# Designing an antibody against a HigA antidote protein

How does an antibody grip a surface that carries both kinds of charge? This site on a HigA family addiction module antidote protein from Alphaproteobacteria mixes acidic and basic side chains across helices and a loop. A binder must pair with them while making up for the water it displaces.

Target: MSMAKPSRPGEMIKNMLDELEITVTAAAKALKVARQTLNNLLNNEGASISPEMALRLEVVLGSTAGNWLRMQANYDEFSIRKNAGKIQKGLKKIDSEAA

Starting antibody Fv: VH: EVQLVQSGAEVKKPGESLKISCKGSGYIFDDYIIGWVRQMPGKGLEWMGIIWPGDSDTRYSPSFQGQVTISADKSISTAYLQWSSLKASDTAMYYCARLREIGRELTVDIWGQGTMVTVSS VL: DIQMTQSPSTLSASVGDRVTITCRASQSISSYLAWYQQRPGKAPKLLIYKASTLQSGVPSRFSGSGSGTEFTLTISSLQPDDFATYYCQHEDDSSEHGTFGQGTKVEIK

Backbone model:
């Protein structure tokens, strides 16, 4: 079963800021984080949401911290699937029955 | 009312220093990026650089890196463009611009009235 | 670097004409494009952002369209105040300030 490409949380945040017409600088102030911290989350494909950031986002932008963290997890899983062949090569399920 | 008001026209000689100003009013100054745009006589618009006034993070277009200094004093809602040694080729109109950074959008929504700088022998 | 090319460079038109100005990006910029108007002797003014969203206070005769690499600004019925130079600008945050097109001057015929 193939998975559709999930949204990166940084992209979702950008879309929400655009809809709300809030600047990145104003959002960082509301989140009580440095502007560069938020900018990195928004623009760096490798940046991820921390549990603390998820709680800040819940209050400032809405949704729930859990939803933010699940979005990050979905994106991370989609991303690692590109390397599944290399990573899983030669691995076997642990068999609970002795031969 | 949101405004950017620039300092007045300047007539200078090559080698002189100059600092022109851009004062923002009617909004939270350090929530927005301020940029500087050059327009040489009869030519188009060119980005010189931008500043985030809240933390003074500054980025220059490559052709202007090392040629000018962009700074801001957020306590008086003012950004500056500065030359240490003017050249005749610096003769141009200079605009300050408020950039609206909303999501991925970097749009100038407010322009200053412009400052004409004339540098001649 | 993303380059923005406008066409035509100069356009002659009469009051009442429908005017179309084109802006082409050297690579896809999605819909992150703004249009500015500069009347002679005046500062530029924002007309359209996100390719097609009209700025507050701009007359409805102005419209924008396009995505990817090709964008248009249309003036449905040219008015005397519309004789000006028009600039497109790439507004993607990856370049932090974008790039202007070279301008299109709309002159009275």
């Amino acid at each position: 079963m193939s998975m559709a490409k999930p949204s990166r949380p940084g992209e979702m945040i950008k879309n929400m800021l655009d809809e709300l017409e809030i600047t990145v600088t104003a959002a960082a102030k509301a989140l009580k984080v440095a502007r560069q911290t938020l900018n990195n989350l928004l623009n760096n494909e490798g940046a991820s949401i921390s549990p603390e950031m998820a709680l800040r986002l819940e209050v400032v932008l809405g949704s729930t911290a859990g939803n933010w963290l699940r979005m990050q997890a979905n994106y991370d899983e989609f991303s690692i699937r590109k390397n599944a062949g290399k990573i899983q090569k030669g691995l076997k399920k642990i068999d609970s029955e002795a031969a | 009312e949101v405004q950017l008001v620039q300092s007045g026209a300047e007539v200078k000689k090559p080698g002189e220093s100059l600092k022109i100003s851009c004062k923002g009013s009617g909004y939270i100054f350090d929530d927005y990026i301020i940029g500087w745009v050059r327009q040489m006589p009869g030519k188009g618009l060119e980005w010189m650089g931008i500043i985030w006034p809240g933390d003074s993070d500054t980025r220059y277009s490559p052709s202007f890196q090392g040629q000018v200094t962009i700074s801001a004093d957020k306590s008086i809602s003012t950004a500056y463009l500065q030359w240490s040694s003017l050249k005749a080729s610096d003769t141009a109109m200079y605009y300050c611009a408020r950039l609206r950074e909303i999501g991925r959008e970097l749009t100038v929504d407010i322009w200053g009235q412009g400052t004409m700088v004339t540098v001649s022998s | 670097d993303i380059q923005m090319t406008q066409s035509p460079s100069t356009l002659s038109a009469s009051v009442g004409d429908r005017v179309t100005i084109t802006c082409r990006a050297s690579q896809s910029i999605s819909s992150y494009l703004a249009w500015y108007q500069q009347r002679p002797g005046k500062a530029p003014k924002l007309l359209i952002y996100k390719a097609s969203t009209l700025q507050s206070g701009v007359p409805s005769r102005f419209s924008g369209s396009g995505s990817g690499t090709e964008f248009t600004l249309t003036i449905s019925s040219l008015q005397p105040d519309d004789f000006a130079t028009y600039y497109c600008q790439h507004e993607d945050d990856s370049s932090e300030h974008g790039t202007f097109g070279q301008g299109t001057k709309v002159e009275i015929k």

All structures and outcomes here come from a prediction model, not from measurement, and real binding may differ. Residues are numbered sequentially along each chain. Antibody residues are marked VH or VL, and unmarked residues are the target's.

Initially, VH D30 and D31 pair with K29, while VH W52, D55 and D57 meet R35. CDR-H3 touches residues from E11 to V24, and VL K50 and D93 pair with D18 and K14, respectively. Each variant is compared with the incumbent, the best design so far.

## VL K50Q

What happens when this CDR-L2 lysine becomes glutamine?

Result: The variant ranks worse. VL K50 forms a salt bridge with D18 that neutral glutamine cannot reproduce, which may explain why the model finds no reliable pose.

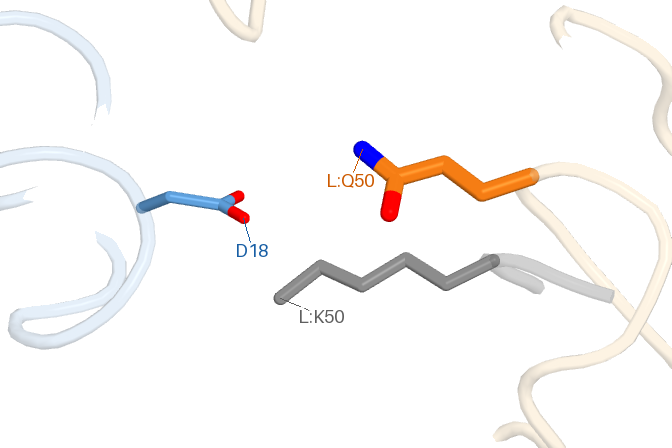
VL K50Q beside D18, with old side chains gray, new ones orange and target residues blue. The close-ups each come from a single predicted structure, whose polar contacts are dashed; some don't hold up in repeat predictions, and the text doesn't count them.

## VH D30T, Y32T and W52Q

How do three neutral, polar replacements fare in CDR-H1 and CDR-H2?

Result: They are predicted to weaken binding. They remove a charge paired with K29 and the rings lying against T23 and R35. The pose becomes uncertain, and any of the three could be responsible.

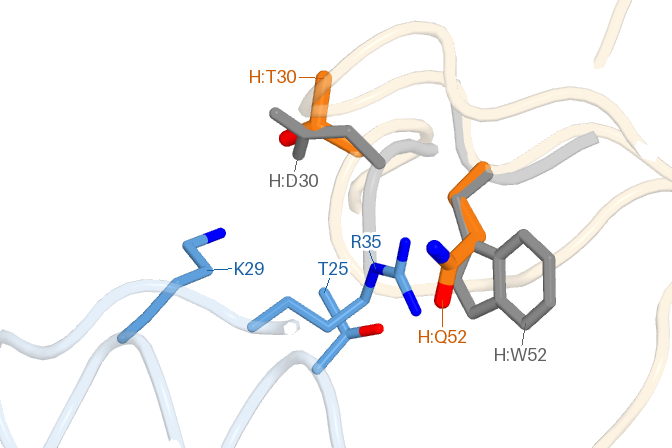
VH W52Q and D30T laid onto the incumbent's pose near T25, K29 and R35.

## VH I102T

What does a hydroxyl do at this CDR-H3 position?

Result: It is predicted to be strongly beneficial, and this variant becomes the incumbent. Isoleucine rests against D18, E21, I22 and T23. Threonine still touches the first two and adds a hydrogen bond to D18, plausibly suiting acidic neighbors better than pure hydrocarbon does.

Nearby, VH R100 gains a salt bridge with E21, VL Y49 a hydrogen bond to E21, and VH R104 one to N15. VH D57 loses its packing against R35 but keeps the salt bridge.

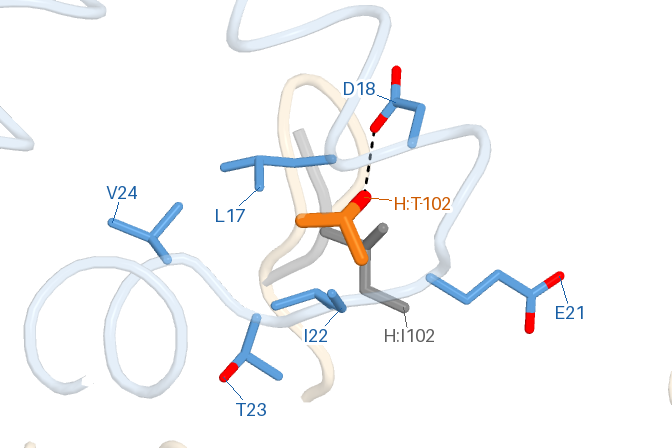
VH I102T among L17, D18 and E21 through V24.

## VH G54D, T102I and R104L

How does a new CDR-H2 acid combine with a more hydrophobic CDR-H3?

Result: Binding is less likely, by the model. VH D54 gains contact with T25 and a salt bridge with K29. However, VH I102 cannot hydrogen-bond to D18 as threonine does, and VH L104 only grazes K14, giving up arginine's bonds to E11, N15 and D18. VL Y49 also loses its bond to E21. These losses probably outweigh the new pair.

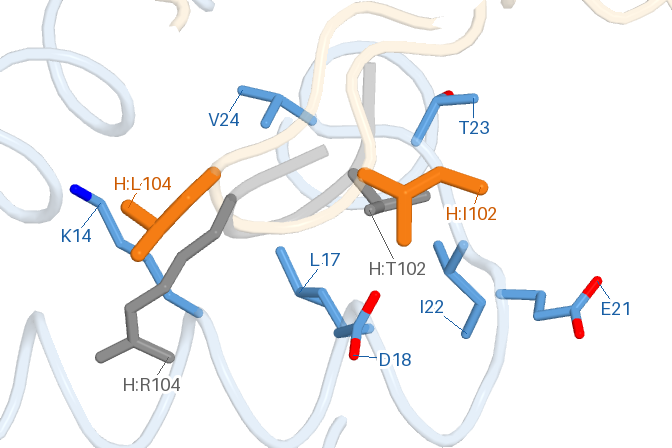
VH T102I and R104L near K14, L17, D18 and E21.

## VH E105L

What follows from exchanging this CDR-H3 acid for leucine?

Result: The substitution is predicted to be strongly deleterious. Glutamate only brushes D18, and leucine makes no lasting contact. So small a difference does not explain the drop.

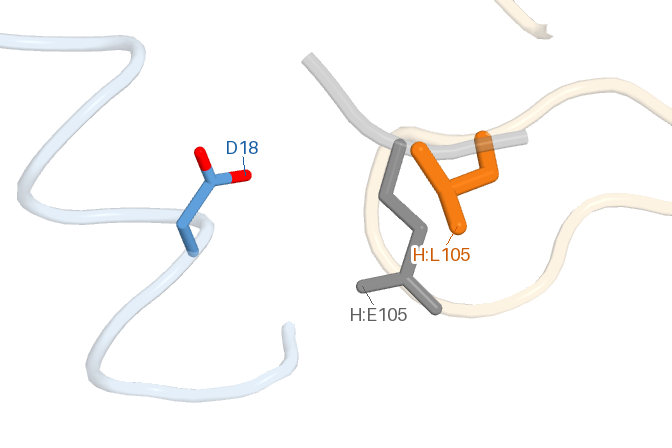
VH E105L near D18.

## VH T102N, G103D and E105Y

How does CDR-H3 respond to an amide, an acid and a ring together?

Result: The variant ranks far worse, with no dependable pose. In the incumbent, VH T102 and the backbone of VH G103 both hydrogen-bond to D18. An added carboxylate might repel that residue, though its effect is not isolated.

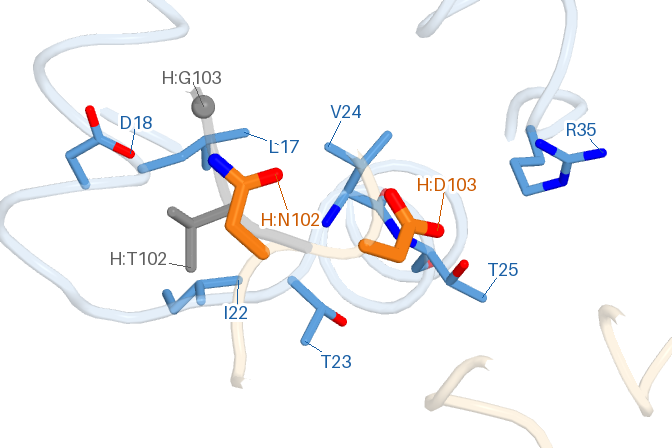
VH T102N and G103D overlaid on the incumbent's pose near L17, D18 and V24.

## VH I28V, R100K and G103S

What do three conservative substitutions do?

Result: They are predicted to be deleterious. VH V28 skims K29 just as isoleucine does, but VH K100 misses arginine's salt bridge with E21. VH S103 leans on K14 in place of glycine's backbone bond to D18. VH T102 loses its D18 bond and E21 packing, and VH E101 its V24 packing, suggesting that the loop has shifted.

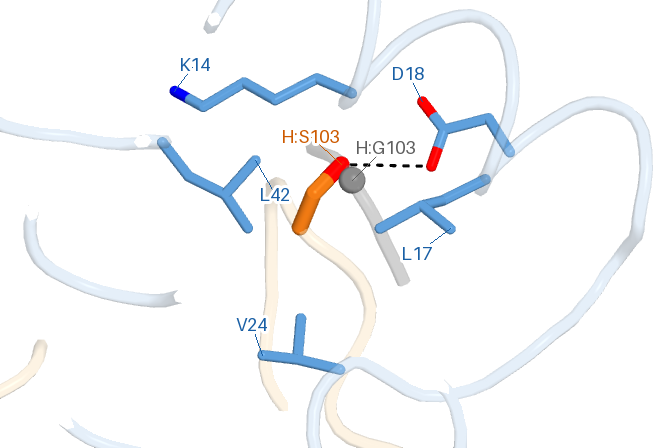
VH G103S among K14, L17, D18, V24 and L42.

## VH D30E, VH R100S and VL Y49G

What if one side chain lengthens while two shrink?

Result: The variant is much less likely to bind, by the model, which cannot place it confidently. Glutamate keeps the charge that pairs with K29, but the other substitutions remove both side chains that bond to E21, a plausible cause.

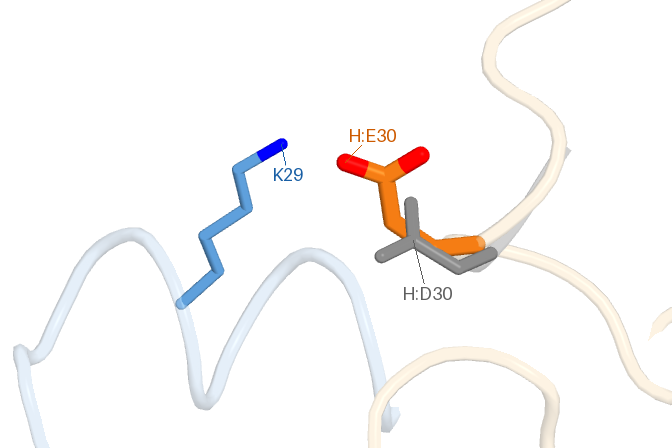
VH D30E near K29.

## VH R100T, G103S and R104L

How does the design fare with both arginines and the glycine replaced in this stretch of CDR-H3?

Result: It ranks far worse and has no settled pose. The salt bridges to E21 and E11 cannot form, and serine may restrict the backbone that bonds to D18. The individual effects cannot be separated.

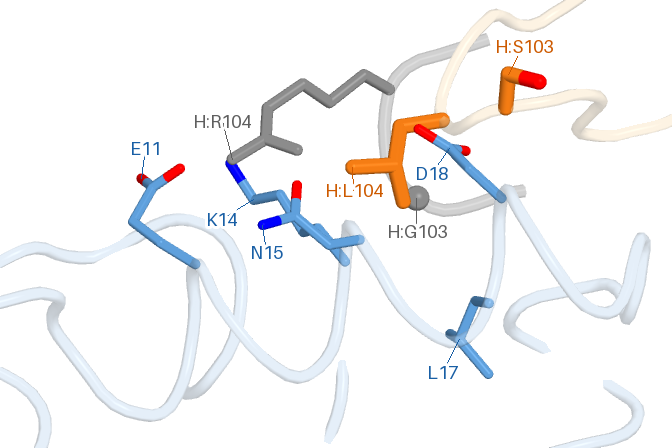
VH R104L and G103S laid onto the incumbent's pose near E11, K14, N15 and D18.

## VH D30T, D31L and E105D

What comes of neutralizing two CDR-H1 acids and shortening one in CDR-H3?

Result: This is predicted to weaken binding greatly, and the pose is unresolved. VH E105 has little contact to lose, so the likelier cause is removing both charges that pair with K29.

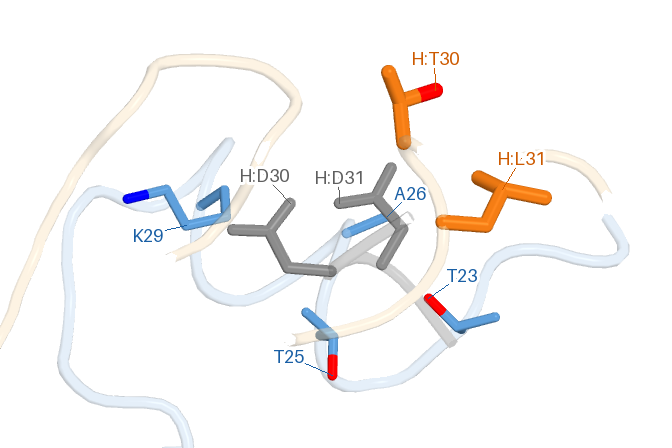
VH D31L and D30T near T23, T25, A26 and K29.

## VH T102I, VH E105R and VL H97Y

What does a charge reversal do alongside isoleucine and a new tyrosine?

Result: The combination is predicted to be strongly deleterious. VH R105 forms salt bridges with D18 and E21, but the VH T102 hydrogen bond is gone. VH D30 also loses K29, and VH D31 loses T23 and A26. VL position 97 has no stable contact either way. New salt bridges apparently cannot offset a loosened grip elsewhere.

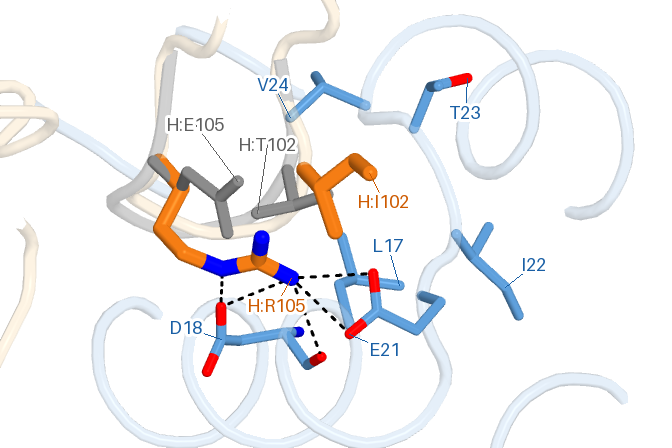
VH T102I and E105R near L17, D18 and E21 through V24.

## VH D57E, VH E105L and VL D93S

How does lengthening one acid combine with removing two others?

Result: The variant ranks better and becomes the incumbent. The longer VH E57 keeps the R35 salt bridge and adds a hydrogen bond to Q36. VH L105 now rests against D18. VL S93 gives up a faint touch on N43, and VH R100 loses its E21 salt bridge. Since VH E105L alone ranks far worse, its effect seems to depend on the accompanying substitutions, or to be outweighed by them.

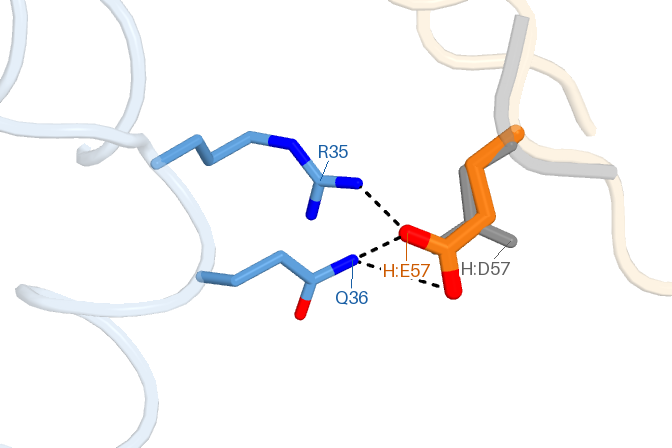
VH D57E beside R35 and Q36.

## VH T102S

What difference does one methyl group make?

Result: Removing it is predicted to weaken binding. Serine still hydrogen-bonds to D18 and adds a backbone bond there, and VH R100 regains its E21 salt bridge. Yet threonine's packing against L17, D18 and E21 disappears. With isoleucine also ranking below threonine, this position appears to need both hydroxyl and methyl.

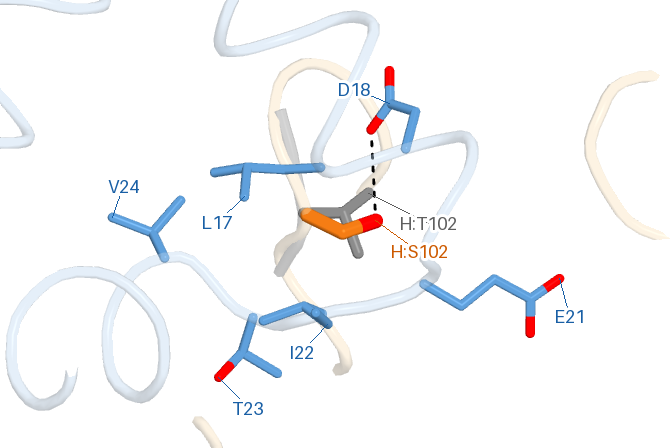
VH T102S among L17, D18 and E21 through V24.

## VH D31N, R100K and G103L

What happens with an amide in CDR-H1, plus lysine and leucine in CDR-H3?

Result: Binding is far less likely, by the model, and no convincing pose emerges. VH R100 only grazes E21 and T23 in this incumbent. Likelier culprits are the lost charge opposite K29 and added bulk where glycine's backbone meets D18.

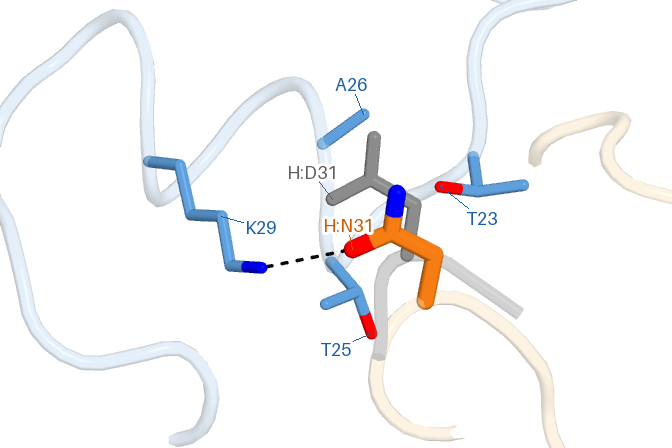
VH D31N near T23, T25, A26 and K29.

## VH D109T, VL D92Y and VL E96N

What is the effect of neutralizing three acids in CDR-H3 and CDR-L3?

Result: It is predicted to strengthen binding, and the variant becomes the incumbent. None of these positions steadily touches the target before or after, though VH R100 recovers its E21 salt bridge. Reduced negative charge or altered loop shape might help, but direct contacts offer no explanation.

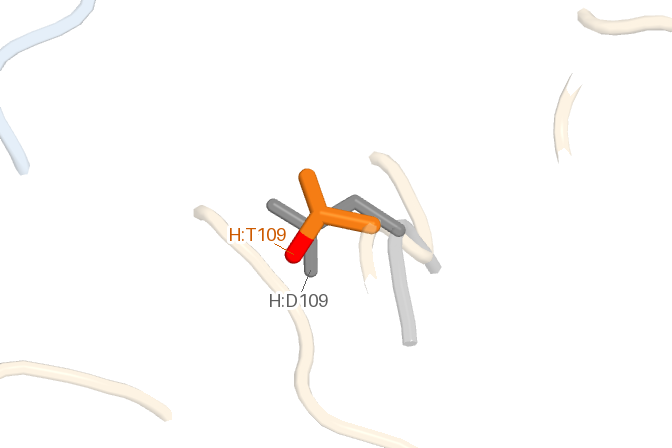
VH D109T, with no target residue close enough to draw.

## VH W52V

How does valine compare with tryptophan in CDR-H2?

Result: It ranks far worse. Both touch R35, but valine lacks the broad aromatic face that suits arginine. New contacts link VH E101 to R35, VH T102 to I22 and VL Y32 to D18. Meanwhile, VH D30 loses K29, VH D31 loses A26, and VH R100 stops packing against E21. The ring may help position the whole interface.

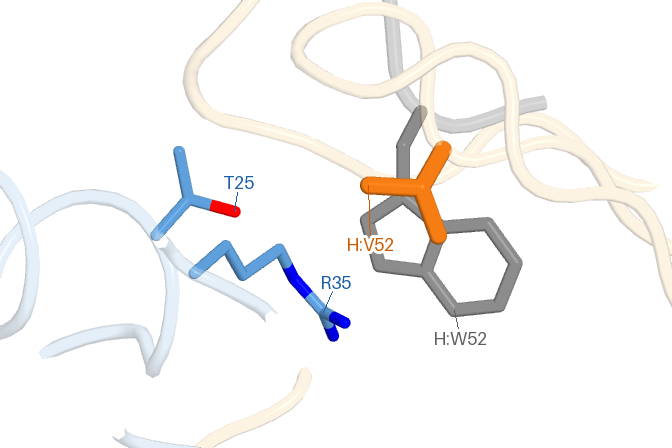
VH W52V near T25 and R35.

## What this target wants from a binder

The best design carries VH D57E, I102T, E105L and D109T with VL D92Y, D93S and E96N. It ranks far above the start, with a confidently predicted interface.

Final sequence: VH: EVQLVQSGAEVKKPGESLKISCKGSGYIFDDYIIGWVRQMPGKGLEWMGIIWPGDSETRYSPSFQGQVTISADKSISTAYLQWSSLKASDTAMYYCARLRETGRLLTVTIWGQGTMVTVSS VL: DIQMTQSPSTLSASVGDRVTITCRASQSISSYLAWYQQRPGKAPKLLIYKASTLQSGVPSRFSGSGSGTEFTLTISSLQPDDFATYYCQHEYSSSNHGTFGQGTKVEIK

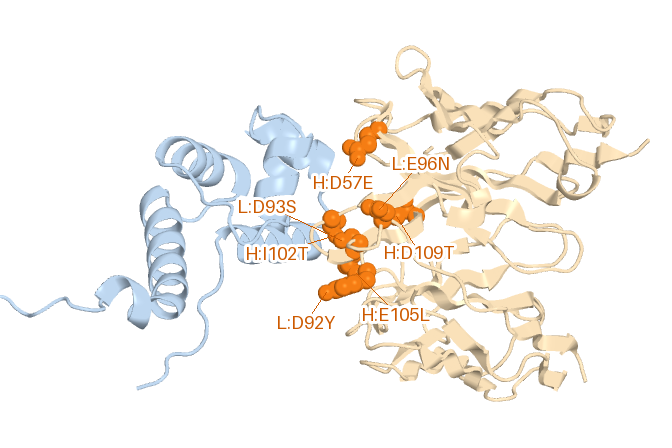
The final complex, with the target pale blue, the antibody pale orange and substituted side chains as orange spheres.

The predictions favor a CDR-H3 fitted around D18. That means threonine at VH 102 for both hydrogen bonding and packing, and glycine at VH 103, whose backbone also bonds there. On either side, VH R104 reaches E11 and N15, while VH R100 and framework VL Y49 hold E21. The VH E101 backbone bonds to V24.

The target's basic residues call for acids: VH D30 and D31 opposite K29, and VH D55 and E57 opposite R35, beside the ring of VH W52. Support for most of these positions, like that for the flanking arginines, comes from contacts and combined substitutions, so it is less direct than for VH T102 and W52.

The predictions argue against shrinking that tryptophan, putting isoleucine or serine at VH 102, or adding salt bridges at the expense of existing anchors. Removing acids that lack a partner can help, but here it does so only in combinations.